# Substitutions at a nanobody interface on a streptococcal glycosyltransferase

## The chemical problem

The target is a glycosyltransferase from *Streptococcus*, possibly one domain of the full protein; enzymes of this class transfer sugars onto acceptor molecules. The site combines greasy helix surfaces and an aromatic-rich strand with scattered charges of both signs. A binder must cover the nonpolar surface while giving the polar and charged groups suitable partners.

Target sequence: MKVNILMSTYNGQQFLAEQIRSIQDQSYTDWTLFIRDDGSSDNTKEILKDFEHQDSRIHLIDSDKSDNLGVIKSFHKLVNHHRADYYFFSDQDDVWLPNKLELSLKEAQNYLADLPLMVYM

The binder is a nanobody (VHH), numbered sequentially along the chain shown.

Starting binder sequence: QVQLQESGGGLVQAGGSLRLSCAASERPISSMIVGWFRQGPGKEREFAAAISGRDDSTYYADSVKGRFTISRDNDKNTVYLQMNSLKPDDTAVYYCAAFEEVPVSSSSAMVFKAYWGQGTQVTVSS

The two are predicted to dock like this:
Amino acid sequence: MKVNILMSTYNGQQFLAEQIRSIQDQSYTDWTLFIRDDGSSDNTKEILKDFEHQDSRIHLIDSDKSDNLGVIKSFHKLVNHHRADYYFFSDQDDVWLPNKLELSLKEAQNYLADLPLMVYM
Amino acid sequence: QVQLQESGGGLVQAGGSLRLSCAASERPISSMIVGWFRQGPGKEREFAAAISGRDDSTYYADSVKGRFTISRDNDKNTVYLQMNSLKPDDTAVYYCAAFEEVPVSSSSAMVFKAYWGQGTQVTVSS
């Protein structure tokens, strides 16, 4: 299962590196991280460039003022780059436990397996 | 699983119109985000249009805004893309996709399962 993660950042220099490292440390490794910066004025962009350089799974994407709020307005940026089976939308200040992706994917698969099928007459 | 079937593609002269359909089966897509994506010859896949399941808000790429209209018919479990004033640059395989939010108690992140159609070819001749 291929997972795409979208993270939006804004003036996150204090905690952003810890957040990204927590994603890099995930037990589930078949992920790609796309990061859109929403116009930071601190060191956030420099931190992001360093991560993109050191990890091939991390990509910076251009911000677009018309789509910088909410998951619906952001989803076209995520999908434009790569198809995936699952899309995770994350904030910059949510440090992930090492098994978050693994457990989240298992929970999602169990939920979907239990949904009723649509009946047509 | 949700299965998506695109239809309505074909060959059309520049300035013409086509209407694409994305019919869903097995489960309703009325609460999902549904979008159209396209891939032209030698190009990467790009977003064209999307409609929200919650409030029917619509979103368009700048390249199609004003020419394309996305709409939904929940009784038929179908999403449409009306394409007007077609240009040769609109030539592409058009894919429908639906995105279902999945509740995950162990995560603060929003999680979506994606369902992809097989695509329908649109060719715009000059």

All structures and outcomes here are computed; nothing has been measured.

In the starting model, the long CDR3 supplies most of the contacts. Binder F99 lies against target F75, V79 and Y87, while binder V102 and V104 cover the helix around target A108. Binder M110, F112 and A114 pair through their backbones with target F89, Y87 and D85. CDR1 reaches target L115 and M118. In each trial, substitutions are made in the best design so far, the parent sequence.

## Trial 1: P103→L and S106→F

With P103→L and S106→F, both in CDR3, the variant is inferior by the score, and the parent sequence stays unchanged. P103 rests on target Y111, and S106 sits at the edge of contact with target K100, L103, S104 and E107. Neither replacement settles into a reliable modelled position. The bulk of phenylalanine may be hard to place beside these polar groups, but the pair is not separated.

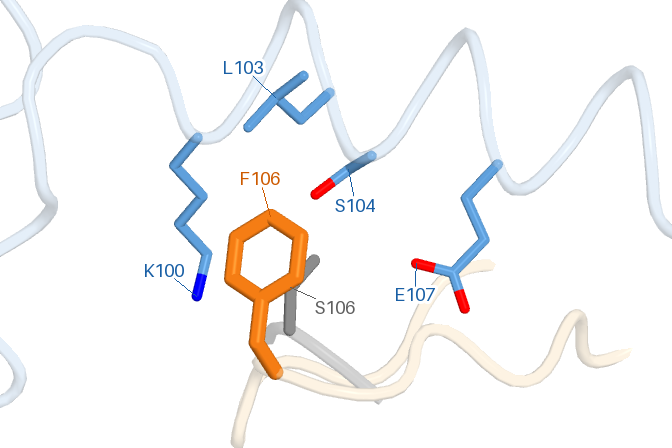
Binder S106→F, with the old side chain in gray, the new one in orange and target K100, L103, S104 and E107 in blue. These views use one predicted model apiece and draw its polar contacts as dashes; the description keeps to bonds found in a majority of the models.

## Trial 2: R27→K and V104→T

R27→K in CDR1 and V104→T in CDR3 together decrease predicted affinity, so neither is kept. R27 lies along target L115, whereas K27 only grazes L112. V104 covers target S104, E107 and A108; T104 keeps only S104. Threonine's added polarity may suit the nonpolar part of this patch less well. Contacts from binder E26, V102 and A109 are also lost, although S106 gains a hydrogen bond to target K100.

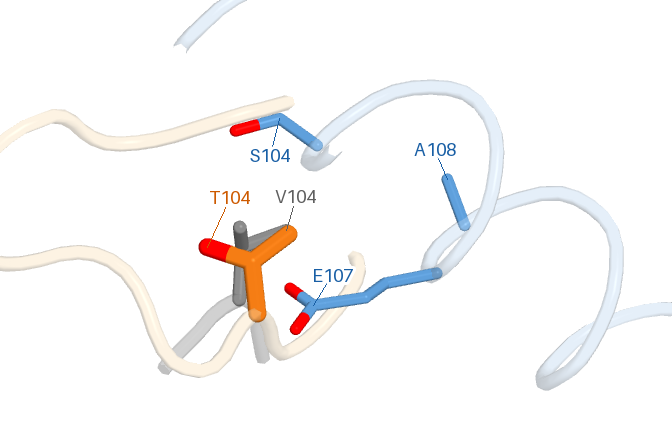
Binder V104→T beside target S104, E107 and A108.

## Trial 3: V102→N and V104→L

Substituting V102→N and V104→L in CDR3 makes the design far inferior by the score; the parent sequence remains. V102 packs against target A108, Y111 and L112, next to the patch held by V104. In the variant, neither new side chain has a dependable position. Asparagine's polar amide is probably a poor match for V102's largely nonpolar surroundings, while the separate effect of leucine is unknown.

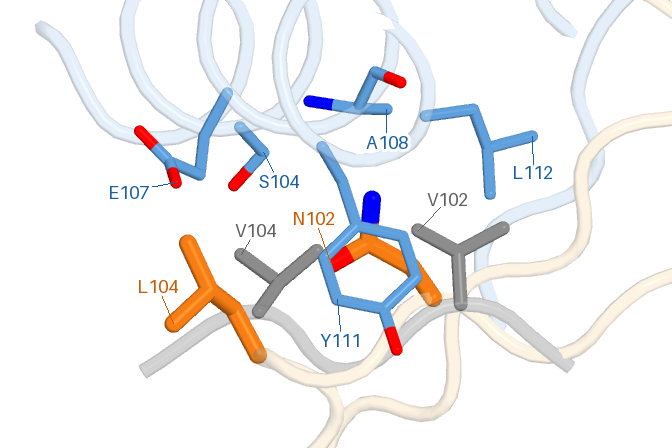
Binder V102→N and V104→L beside target S104, E107, A108, Y111 and L112.

## Trial 4: F99→N and M110→I

For F99→N and M110→I, both in CDR3, predicted affinity is essentially unchanged, and the parent sequence is retained. N99 keeps contact with target F75 but loses V79 and Y87. I110 preserves the backbone pairing with target F89 and trades side-chain contact with V71 for contact with F89. Isoleucine remains nonpolar, which may help it fit here. The contacts do not explain why losing the aromatic ring at 99 carries no visible net cost.

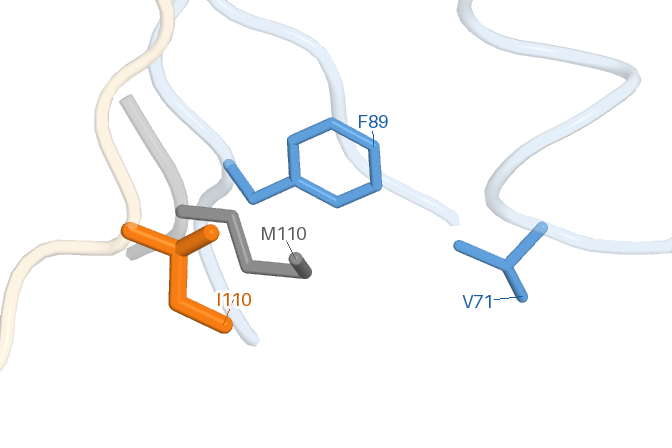
Binder M110→I beside target V71 and F89.

## Trial 5: S105→R and A109→D

The CDR3 substitutions S105→R and A109→D increase predicted affinity, and both are carried forward. R105 keeps the backbone hydrogen bond to target E107 but loses the serine's additional one. A109 merely touches target S90; D109 also hydrogen-bonds to it and forms a salt bridge with K100. That opposite-charge pairing plausibly helps, despite the nearby like charge of target D94. The two substitutions are not tested apart.

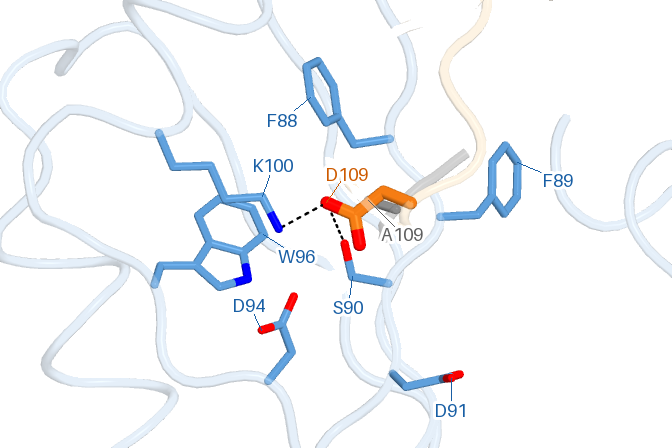
Binder A109→D beside target F88, F89, S90, D91, D94, W96 and K100.

## Trial 6: V104→W and M110→Y

V104→W and M110→Y, at two CDR3 contact points, leave the design far inferior by the score. The parent sequence is kept. V104 sits against target S104 and E107; M110 touches V71 and pairs through its backbone with F89. Neither aromatic replacement is placed with confidence. Both are much larger than the residues they replace, so crowding is a reasonable suspicion, though not one the model demonstrates.

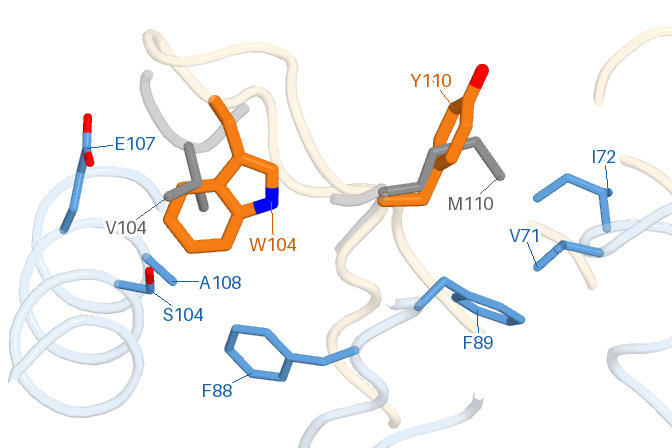
Binder V104→W and M110→Y beside target V71, I72, F88, F89, S104, E107 and A108.

## Trial 7: R27→L and R105→A

Predicted affinity decreases with R27→L in CDR1 and R105→A in CDR3, and neither substitution is adopted. R27 spans target L115 and Y120, but L27 holds no stable contact, perhaps because its side chain is shorter. A105 retains the backbone hydrogen bond to target E107, which does not depend on the side chain. Framework R45 also loses its contact with target R83.

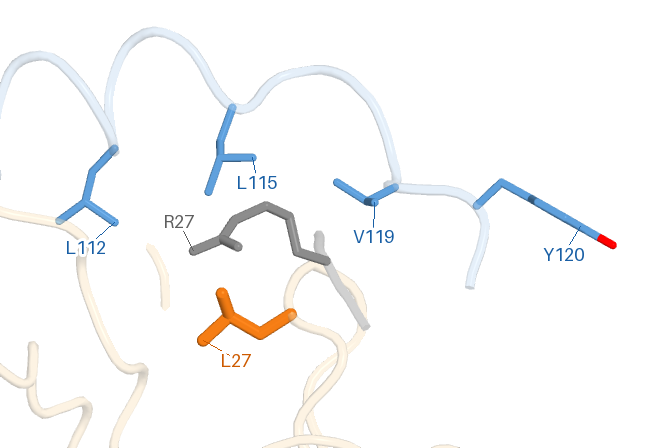
Binder R27→L beside target L112, L115, V119 and Y120.

## Trial 8: D109→Q and K113→M

D109→Q and K113→M, toward the end of CDR3, produce a large decrease in predicted affinity; the parent sequence stands. D109 bonds to target S90 and K100, while K113 lies against Y86 and L112. Neither new side chain adopts a trustworthy position. Glutamine is neutral and cannot replace the salt bridge with K100, which may contribute to the loss, but K113→M could matter as much.

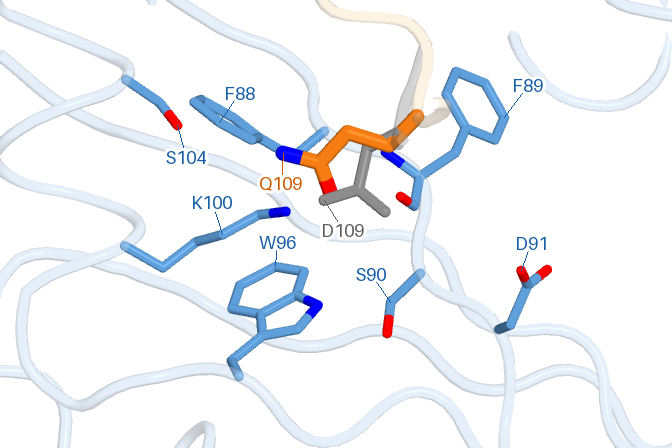
Binder D109→Q beside target F88, F89, S90, D91, W96, K100 and S104.

## Trial 9: S52→E and M110→L

The variant with S52→E in CDR2 and M110→L in CDR3 is superior by the score, and both substitutions join the parent sequence. Position 52 has no lasting target contact before or after the change. L110 keeps the backbone pairing with target F89 and moves its side-chain contact from V71 to F89. Leucine's nonpolar character suits that surface, but the contacts do not show why it should surpass methionine, or what E52 adds.

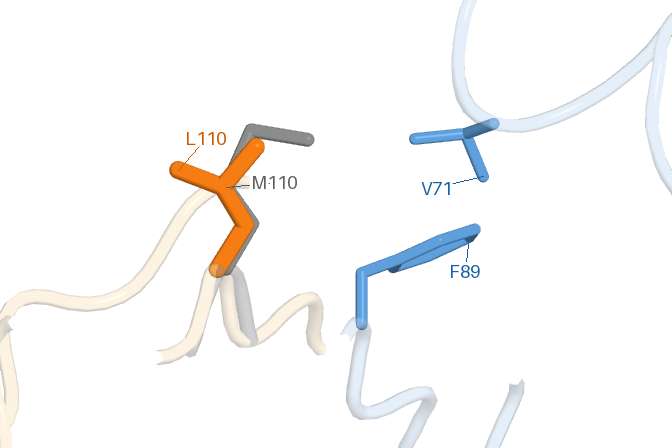
Binder M110→L beside target V71 and F89.

## Trial 10: R27→W and Y59→W

R27→W in CDR1 and Y59→W in CDR2 make the design far inferior by the score, so the parent sequence does not change. W27 keeps target L115 and adds V119; W59 exchanges L69 for I72 and K73. Meanwhile, binder E26 loses its backbone pairing with target M118, and P28 loses its packing there. The bulk of W27 may disturb its neighbours, outweighing its own added contact.

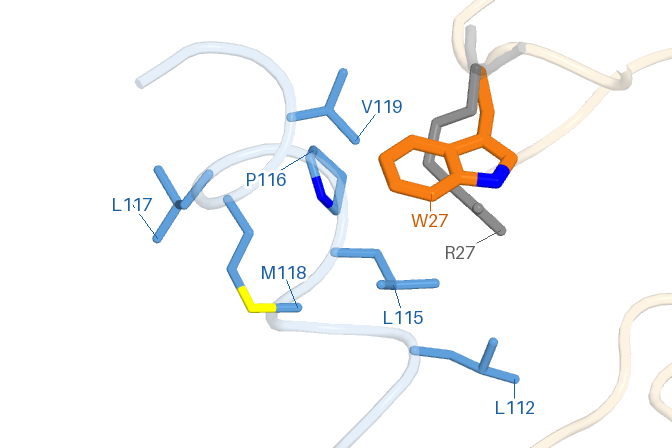
Binder R27→W beside target L112, L115, P116, L117, M118 and V119.

## Trial 11: E26→I and F112→Y

E26→I in CDR1 and F112→Y in CDR3 leave predicted affinity about level, and the parent sequence is retained. I26 gives up the backbone pairing with target M118 for marginal contact with L117 and Y120, and P28 also leaves M118. Y112 keeps target V71, F89 and the backbone pairing with Y87, while adding F75. Tyrosine retains an aromatic ring, so its gain may offset the CDR1 losses.

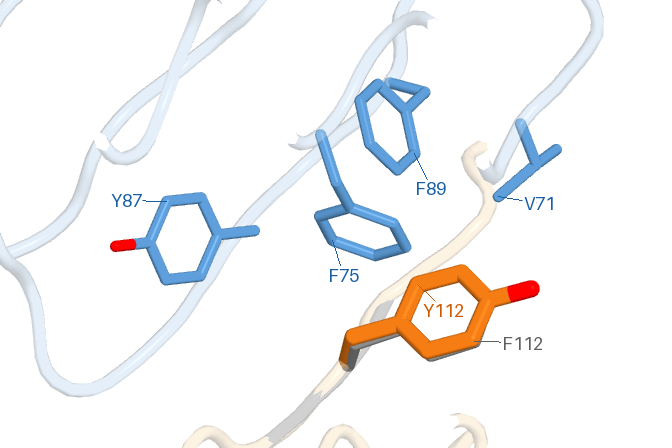
Binder F112→Y beside target V71, F75, Y87 and F89.

## Trial 12: R105→S and D109→G

Reversing one earlier change with R105→S and adding D109→G yields no clear change by the score; neither is carried forward. S105 keeps the backbone hydrogen bond to target E107 and replaces arginine's salt bridge with another hydrogen bond. G109 loses the contacts with S90 and K100, but also the like charge near D94. These opposing charge effects may partly cancel. New contacts from binder V104 and S106 may also compensate.

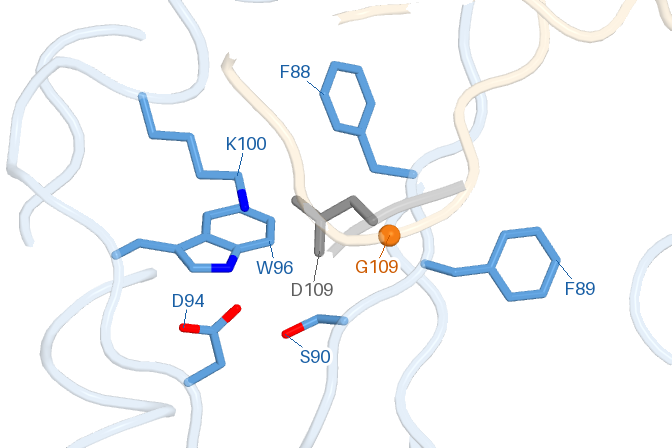
Binder D109→G beside target F88, F89, S90, D94, W96 and K100.

## Trial 13: R27→I and S108→N

With R27→I in CDR1 and S108→N in CDR3, predicted affinity falls, and the parent sequence persists. R27 packs on target L115, but I27 has only fleeting contact with M118; isoleucine's shorter side chain may limit its reach. S108 is already marginal beside target D94, and N108 makes no stable contact. An added contact between binder D109 and target F88 does not rescue the score.

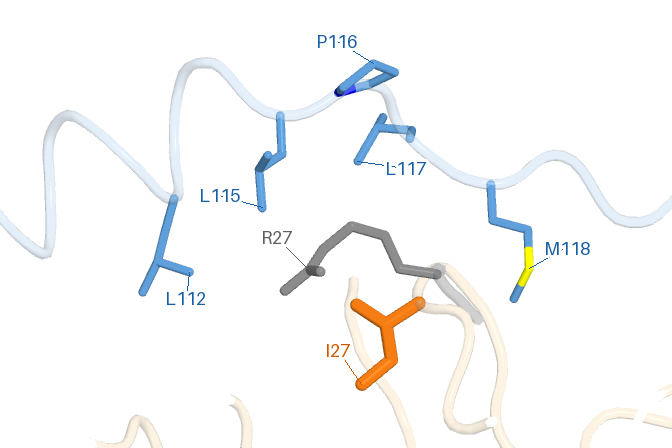
Binder R27→I beside target L112, L115, P116, L117 and M118.

## Trial 14: F99→W and S107→T

F99→W and S107→T, both in CDR3, give a variant superior by the score, and both are carried forward. F99 touches target V79 and Y87; W99 keeps them and adds F75. T107 gains a hydrogen bond to target K100, where S107 has no steady contact. Tryptophan's larger aromatic surface plausibly suits this greasy pocket, although the contribution of T107 is not isolated. Binder Y59 and L110 each lose a side-chain contact.

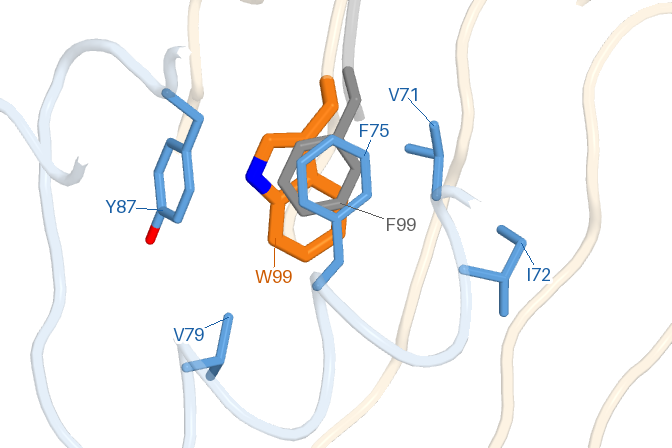
Binder F99→W beside target V71, I72, F75, V79 and Y87.

## Trial 15: T107→S and D109→T

T107→S and D109→T, again in CDR3, decrease predicted affinity, so the parent sequence is unchanged. S107 still hydrogen-bonds to target K100. T109 also hydrogen-bonds to K100 and packs on F88 and F89, but it loses the salt bridge and the hydrogen bond to S90. Replacing a charged partner for K100 with a neutral one may be costly. Binder V104 and F112 also lose contacts, with target A108 and V71 respectively.

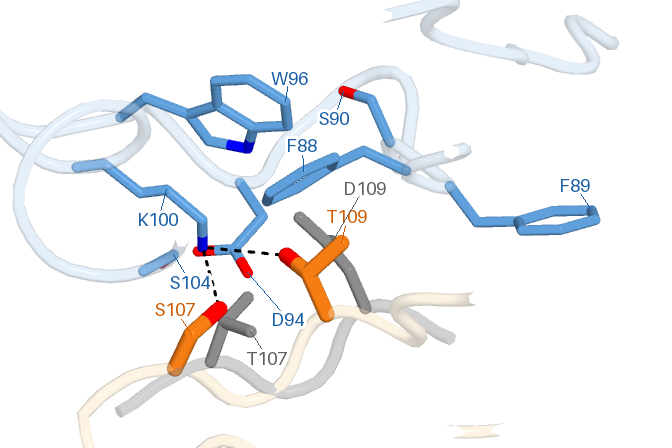
Binder T107→S and D109→T beside target F88, F89, S90, D94, W96, K100 and S104.

## The final design

The best design is the parent sequence after F99→W and S107→T. Relative to the start it carries S52→E, F99→W, S105→R, S107→T, A109→D and M110→L, and its predicted affinity is far higher.

Final binder sequence: QVQLQESGGGLVQAGGSLRLSCAASERPISSMIVGWFRQGPGKEREFAAAIEGRDDSTYYADSVKGRFTISRDNDKNTVYLQMNSLKPDDTAVYYCAAWEEVPVRSTSDLVFKAYWGQGTQVTVSS

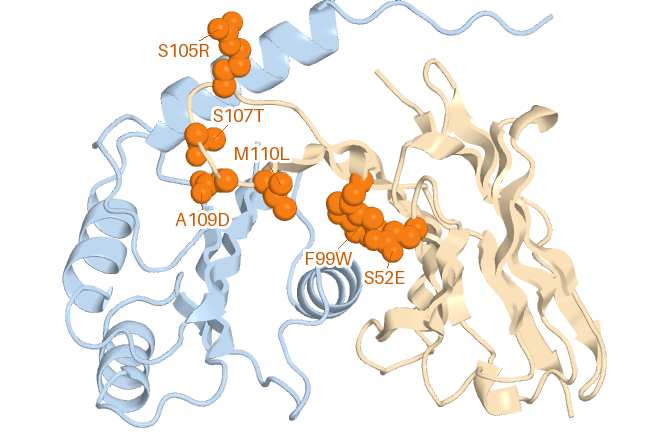
The whole final complex, with the target in pale blue, the binder in pale orange and the side chains that differ from the start as orange spheres.

## What this target wants from a binder

The predictions favor a CDR3 that carries most of the interface. Position 99 suits a broad aromatic side chain against target F75, V79 and Y87, though the unchanged score with asparagine warns against calling an aromatic essential. Positions 102 and 104 appear to want compact, nonpolar side chains against the helix around target A108. Valine is retained at both, while every variant tested at 104 scores worse, always with a second substitution present.

At 110, leucine is favored and isoleucine is tolerated in combination; tyrosine appears in a much weaker pair. At 112, an aromatic residue fits, and tyrosine seems acceptable. Aspartate at 109 offers target K100 an opposite charge, but the neutral result with glycine, alongside R105→S, leaves its importance uncertain. Threonine at 107 can hydrogen-bond to K100, as can serine. At 105, the backbone hydrogen bond to target E107 survives every side chain tried, so the preference for arginine remains tentative.

In CDR1, arginine at 27 is the safest choice beside target L115: lysine, leucine, isoleucine and tryptophan all occur in weaker pairs. The predictions advise against polar groups facing the nonpolar helix, bulky replacements for the small CDR3 contacts, and changes that accompany a loss of CDR1 contact with target M118. Because substitutions are made in pairs, these are preferences to test singly, not established rules.